# A minibinder at the surface of a Rhizobacter Hpt domain

The target was an Hpt domain-containing protein from an unclassified Rhizobacter.

Target sequence: MNFPKVTFDTRRALADFDGDADSIAKVLLAFLEDLDTGRTALEDAPARGRAAYAAVLHELANSLESIWCFDAGRRVREIERSCHGGEVLDTVLVQHEVTQLLEAAADGAREWLRQRFS

Starting minibinder: MSEKEELKKFYEEIKKDVSKLDSSKDPEKDAEKIIKKVRSFIKKHPEPDGGILFIYRWLRGDIKDPEKRKELLKELNELLDNYIKNV

The predicted pose of the binder on its target:
Amino acid sequence: MNFPKVTFDTRRALADFDGDADSIAKVLLAFLEDLDTGRTALEDAPARGRAAYAAVLHELANSLESIWCFDAGRRVREIERSCHGGEVLDTVLVQHEVTQLLEAAADGAREWLRQRFS
Amino acid sequence: MSEKEELKKFYEEIKKDVSKLDSSKDPEKDAEKIIKKVRSFIKKHPEPDGGILFIYRWLRGDIKDPEKRKELLKELNELLDNYIKNV
Repeated sequence: MNFPKVTFDTRRALADFDGDADSIAKVLLAFLEDLDTGRTALEDAPARGRAAYAAVLHELANSLESIWCFDAGRRVREIERSCHGGEVLDTVLVQHEVTQLLEAAADGAREWLRQRFS
Repeated sequence: MSEKEELKKFYEEIKKDVSKLDSSKDPEKDAEKIIKKVRSFIKKHPEPDGGILFIYRWLRGDIKDPEKRKELLKELNELLDNYIKNV
């Protein structure tokens, strides 16, 4: 079921809110409103050390799951666990992958909101 | 009751519920009940406070992970304390 790189469990979203698309939209808009803060935190975190990086990844994974983007959230949690496990991380590749997941989720959230209004 | 008083009371209720998860016999089920309260608050309010939406994100995260639940609950309580103080 994961044909695109980022997928949304829209059935779960409707079930969570009893079909109330307006409430789903409130959650999606909150994610988009916080997006610049998340990007900045991700950019700044590697310079602050591995523990700070893991904390930012933890919060980003929570944000992705909150908009029903479970596969992307799960991938970010895998990366977070690698930080905790002491594995060598290629920060450039990790930054690229997490940024791609975040931006794909933002694009999907905007498309979901557009479909609601159309 | 003012919207600020209603919000503060809701945060205090959620904090009590989260604090009970540590001794819960079925923490996953009790966490889901908390999530449902937060969803109901979101549905009820046309522009829910950003703190409510942030707590919703946190509750939807790894609260169901039994290995990490204790540390997650500590983090949630600290967040709720901050939101209660800043209402």

All structures and binding effects described here were computed and would need confirmation by experiment.

## The surface around target F17 and its flanks

The first trial changed I to Q at binder position 42. I42, in helix 2, lay against target F17 and made a backbone hydrogen bond to K26. The model suggested that the edit left affinity far lower than before. No reliable pose emerged, and a polar amide was probably a poor partner for the phenyl ring.

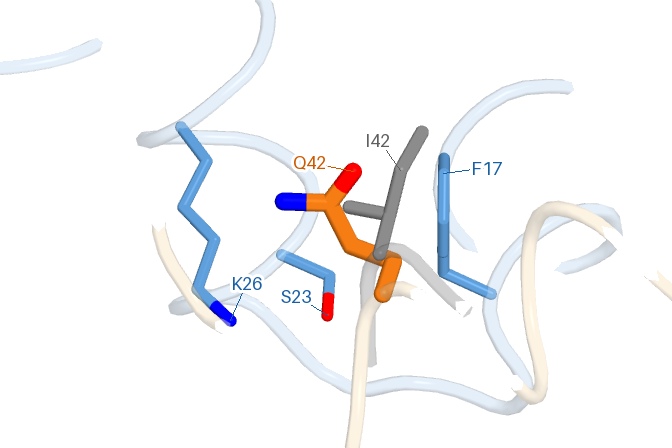
I to Q at position 42 beside target F17, S23 and K26, overlaid on the earlier pose, with the old side chain gray, the new one orange and target residues blue. In every panel, a dashed line is a polar contact in that particular model; only those that persist from model to model count as bonds in the text.

The second trial, again on the starting design, combined I to T at position 42 with Y to R at position 56. Y56, in helix 3, shared target F17 with I42 and also touched V27. Introducing the pair sharply lowered predicted affinity. The binder could not be placed with confidence, perhaps because both edits withdrew nonpolar surface from the same patch.

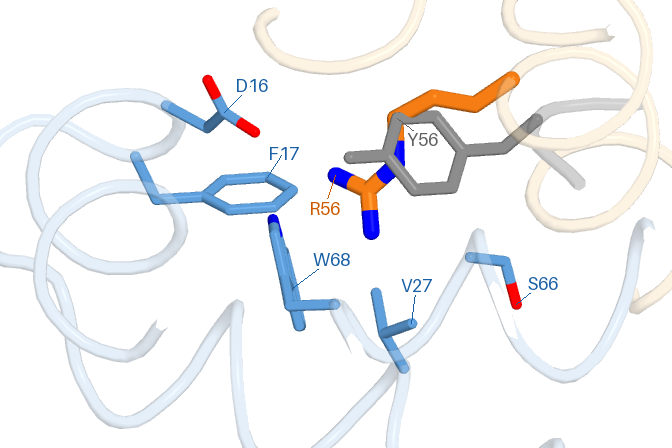
Y to R at position 56, overlaid near target F17, V27 and S66.

The third trial changed R to Y at position 39 and W to N at position 58. Binder R39 had rested on target D16 and F17, forming a salt bridge with D16 close to the like-charged R12. Binder W58 had covered target H58 and E59. Predicted binding moved steeply downward. With no trustworthy pose, neither edit could be singled out.

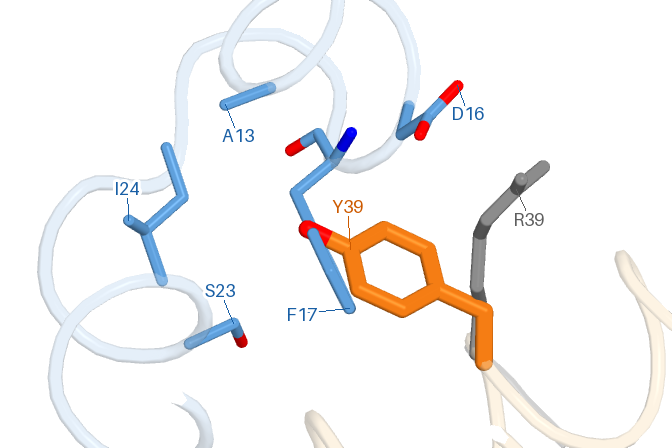
R to Y at position 39, overlaid near target D16, F17 and S23.

The fourth trial changed H to Y at position 45 and D to Y at position 62. Binder H45, in a loop, had made a backbone hydrogen bond to target K26, while binder D62 had formed a salt bridge with target R77. The substitutions greatly reduced modelled affinity. The pose became uncertain, and either bulky ring might have been responsible.

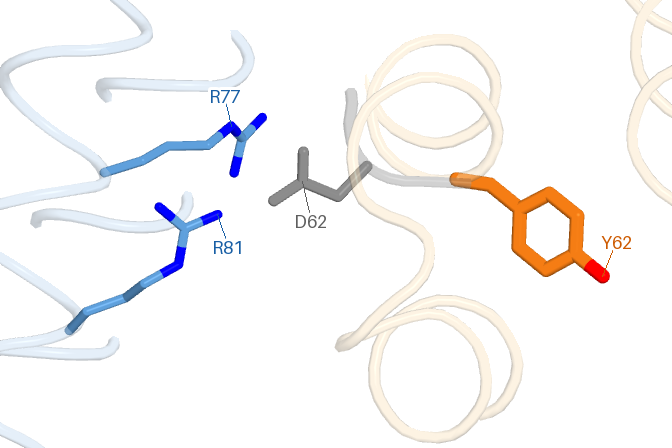
D to Y at position 62, overlaid near target R77 and R81.

The fifth trial changed R to Q at position 39 and R to P at position 60. Both arginines had paired with target D16 while lying near target R12. With these edits in place, predicted binding was stronger than for the running best, and both were carried forward. Q39 still rested on D16 and F17, whereas P60 made no lasting contact. Relief of repulsion from R12 may have outweighed the lost salt bridges, although the edits were not tested separately.

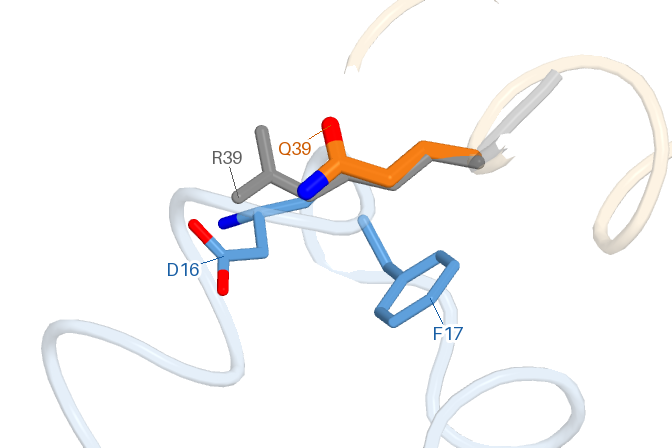
R to Q at position 39 beside target D16 and F17.

## The surface around target K26, A30 and D34

The sixth trial changed P to Q at position 46 and R to F at position 57. Binder P46, in a loop, had only grazed target K26. R57 had formed a salt bridge with target D34 and lain along N62, S63 and S66. Owing to these edits, the modelled complex weakened severely. No dependable pose remained. Phenylalanine could not pair with D34, though losing the loop's rigid proline may also have mattered.

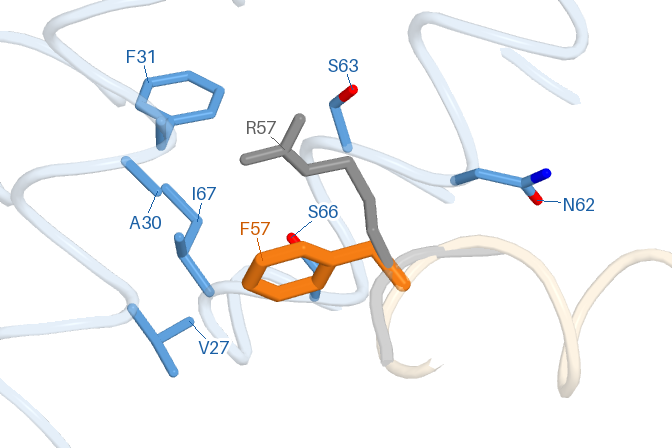
R to F at position 57, overlaid near target A30, F31, S63 and S66.

The seventh trial changed L to K at position 53, where the helix 3 leucine had touched target A30. The model suggested that this left affinity higher than before, and the variant became the running best. K53 kept the A30 contact and added a salt bridge to target D34, which plausibly explained the gain. Contacts also shifted elsewhere, with binder I42 settling against target K26 and binder Y56 trading target F17 for S66.

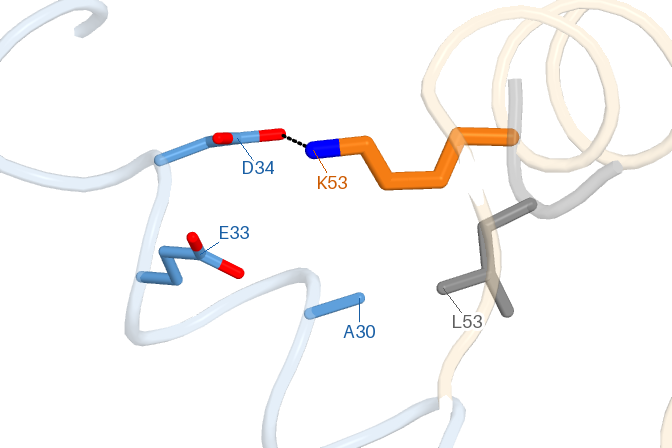
L to K at position 53 beside target A30, E33 and D34.

The eighth trial changed R to Y at position 57 and D to E at position 62. R57 had contacted target D34, S66 and the backbone of A30, while binder D62 had by then formed a hydrogen bond to target H58. Introducing both edits lowered predicted affinity by a wide margin. The pose was again unreliable. Suspicion fell on replacing arginine with a ring, but the longer acid could not be excluded.

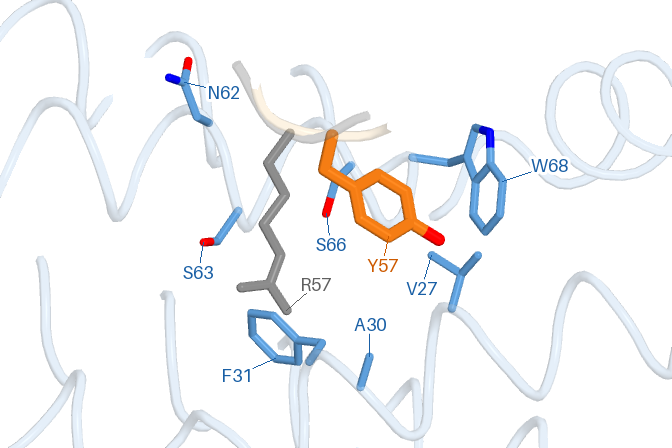
R to Y at position 57, overlaid near target A30, F31, S63 and S66.

The ninth trial changed K to Y at position 43 and H to Y at position 45. Binder K43 had lain against target F17 and paired with D18, and H45 had kept its backbone bond to K26. The predicted direction for binding was sharply downward. No convincing pose was found, and the loss of a positive partner for D18 was one possible cause.

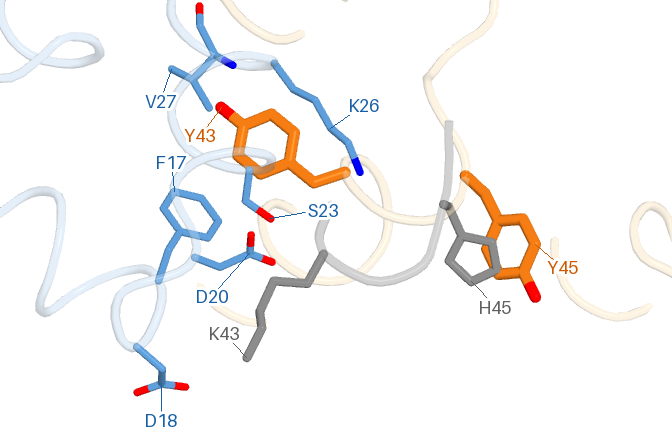
K to Y at position 43 and H to Y at position 45, overlaid near target F17, D18 and K26.

The tenth trial paired K to Y at position 43 with H to E at position 45, altering the same neighbours of target D18 and K26. These substitutions greatly reduced computed affinity and left the pose unresolved. Tyrosine at 43 was the shared suspect, although both trials had also removed H45.

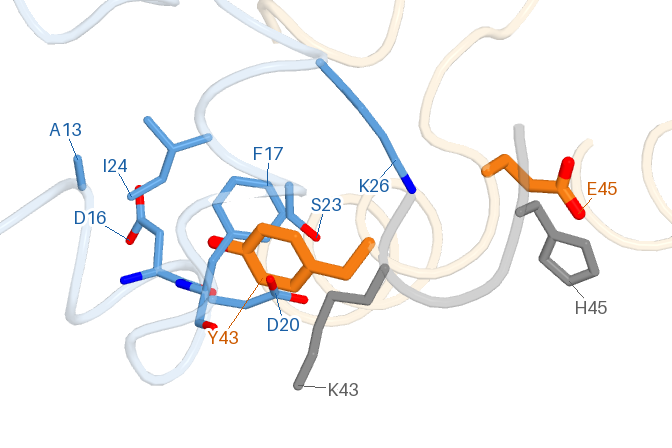
K to Y at position 43 and H to E at position 45, overlaid near target F17, D20 and K26.

## The edge at target H58 and E59, and contacts across the site

The eleventh trial changed Q to N at position 39 and K to T at position 68. Q39 had touched target D16 and F17. Binder K68, in helix 4, had packed against and hydrogen bonded to target H58, and paired with E80. With both edits in place, predicted binding was far weaker than for the running best. No secure pose emerged, possibly because the shorter side chains fell short of their partners.

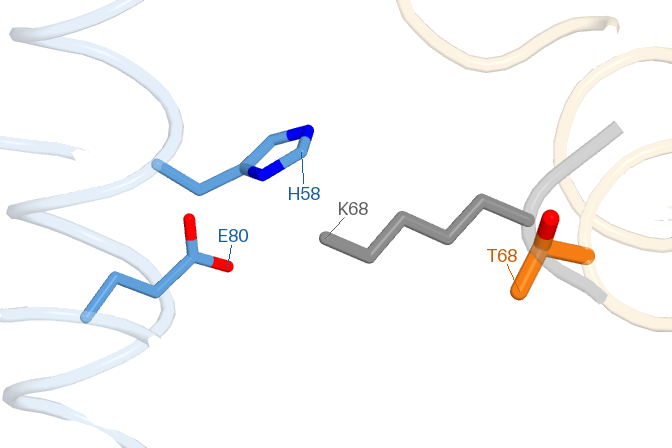
K to T at position 68, overlaid near target H58 and E80.

The twelfth trial changed K to Y at position 53 and W to K at position 58. K53 had contacted target A30 and D34, and binder W58 had covered target H58 and E59. Owing to the pair, the predicted complex strengthened greatly, and both edits were kept. Y53 gave up the D34 salt bridge but spread across target K26, V27 and A30, while K58 formed a salt bridge with E59. Binder Y56 also regained target F17. Broader packing and the new charge pair were both plausible contributors, and their shares could not be separated.

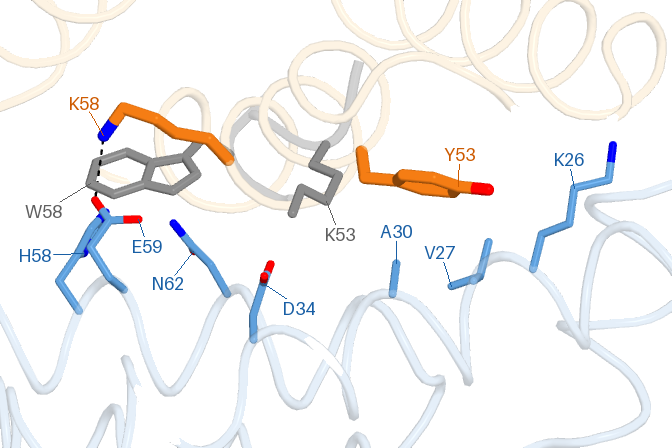
K to Y at position 53 and W to K at position 58 beside target K26, V27, A30 and E59.

The thirteenth trial changed K to E at position 58, reversing the charge that had paired with target E59. The model suggested that affinity ended far lower than before. The binder had no well-defined pose, probably because one acid now faced another.

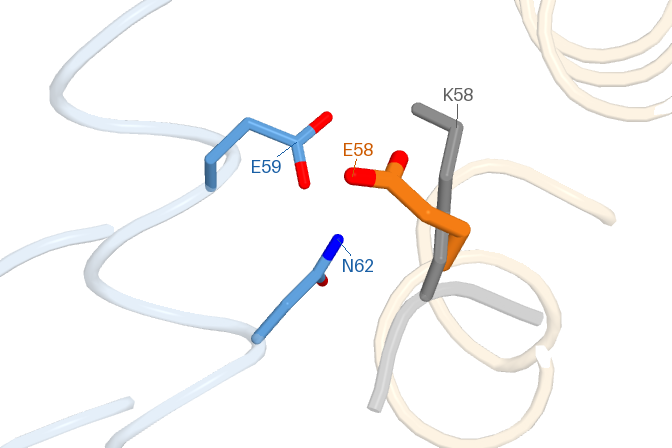
K to E at position 58, overlaid near target E59 and N62.

The fourteenth trial changed P to V at position 48, a loop site that had leaned on target K26. Introducing valine kept predicted affinity about the same, and the edit was not retained. V48 only brushed K26, suggesting that close packing there contributed little.

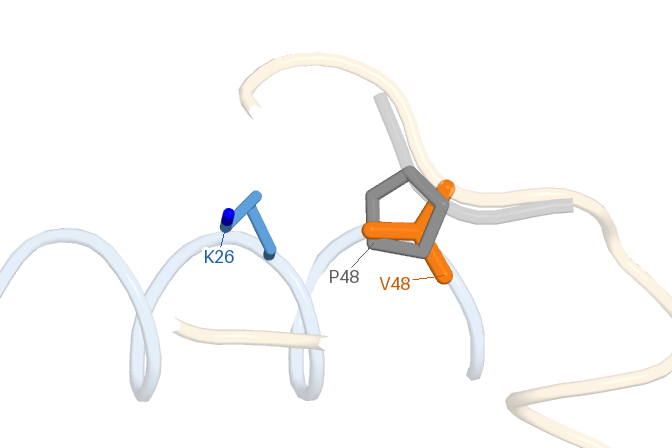
P to V at position 48 beside target K26.

The fifteenth trial changed K to R at position 43, where lysine had contacted target F17 and D18. Predicted binding showed no clear movement, so lysine stayed. R43 preserved both the packing and the salt bridge, implying that either long, positive side chain served.

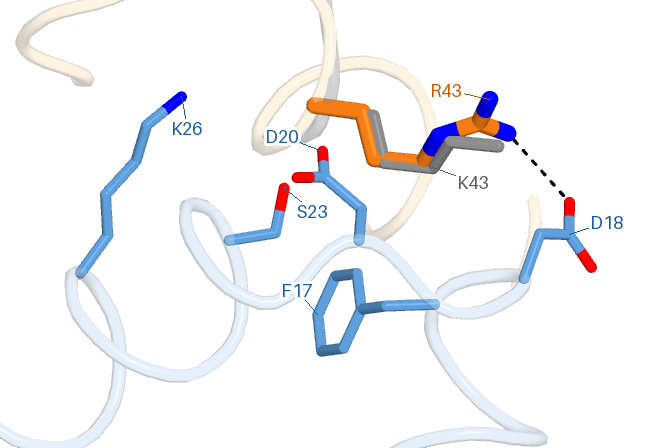
K to R at position 43 beside target F17, D18 and D20.

The sixteenth trial changed L to V at position 72, where the helix 4 leucine had rested on target H58. The substitution reduced modelled affinity and was set aside. V72 had no consistent target contact, presumably being too short to reach the histidine ring.

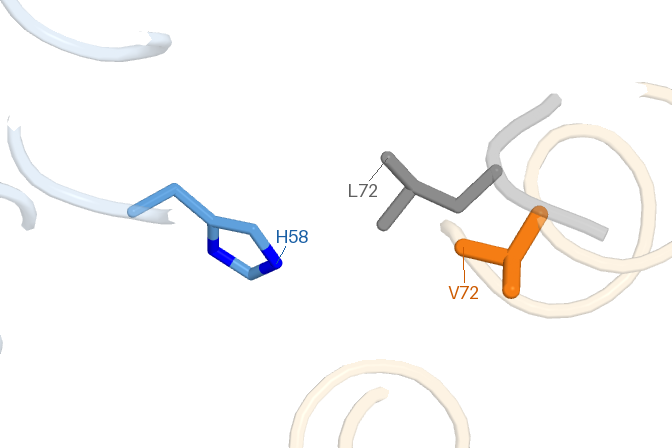
L to V at position 72 beside target H58.

The seventeenth trial changed R to N at position 57. The arginine had paired with target D34 and lain along S63 and S66. With asparagine in place, predicted binding was weaker than for the running best. N57 touched and hydrogen bonded to S66, but this apparently did not repay the lost D34 and S63 contacts.

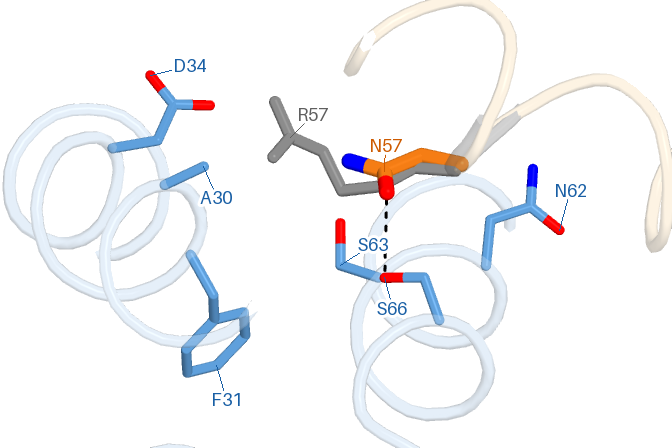
R to N at position 57 beside target D34, S63 and S66.

## The interface as a whole

The best design came from the twelfth trial and carried Q39, Y53, K58 and P60. It had a confidently modelled interface and was predicted to bind far better than the starting design.

Final minibinder: MSEKEELKKFYEEIKKDVSKLDSSKDPEKDAEKIIKKVQSFIKKHPEPDGGIYFIYRKLPGDIKDPEKRKELLKELNELLDNYIKNV

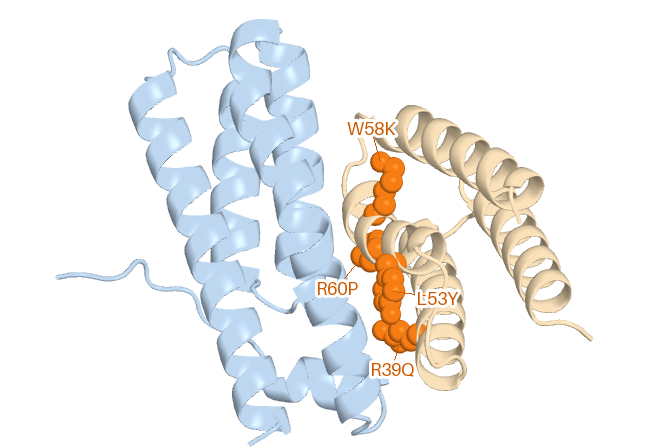
The final complex, with the target pale blue, the binder pale orange and side chains differing from the start as orange spheres.

The predictions favored nonpolar cover over target F17, V27 and A30, supplied by binder I42, Y53 and Y56, together with a leucine at 72 long enough to reach target H58. Around this packing they favored positive side chains facing the target's acids: lysine or arginine at 43 for D18, arginine at 57 for D34, and lysine at 58 for E59. Near target R12, the uncharged pair Q39 and P60 was preferred to arginines, while position 48 tolerated either proline or valine.

The clearest things to avoid were a polar residue at 42, an acid at 58, and shorter side chains at 57 or 72. Aromatic rings at 39, 43, 45, 57 and 62 also fared badly in the predictions, but only in paired edits, so each remained a tentative warning.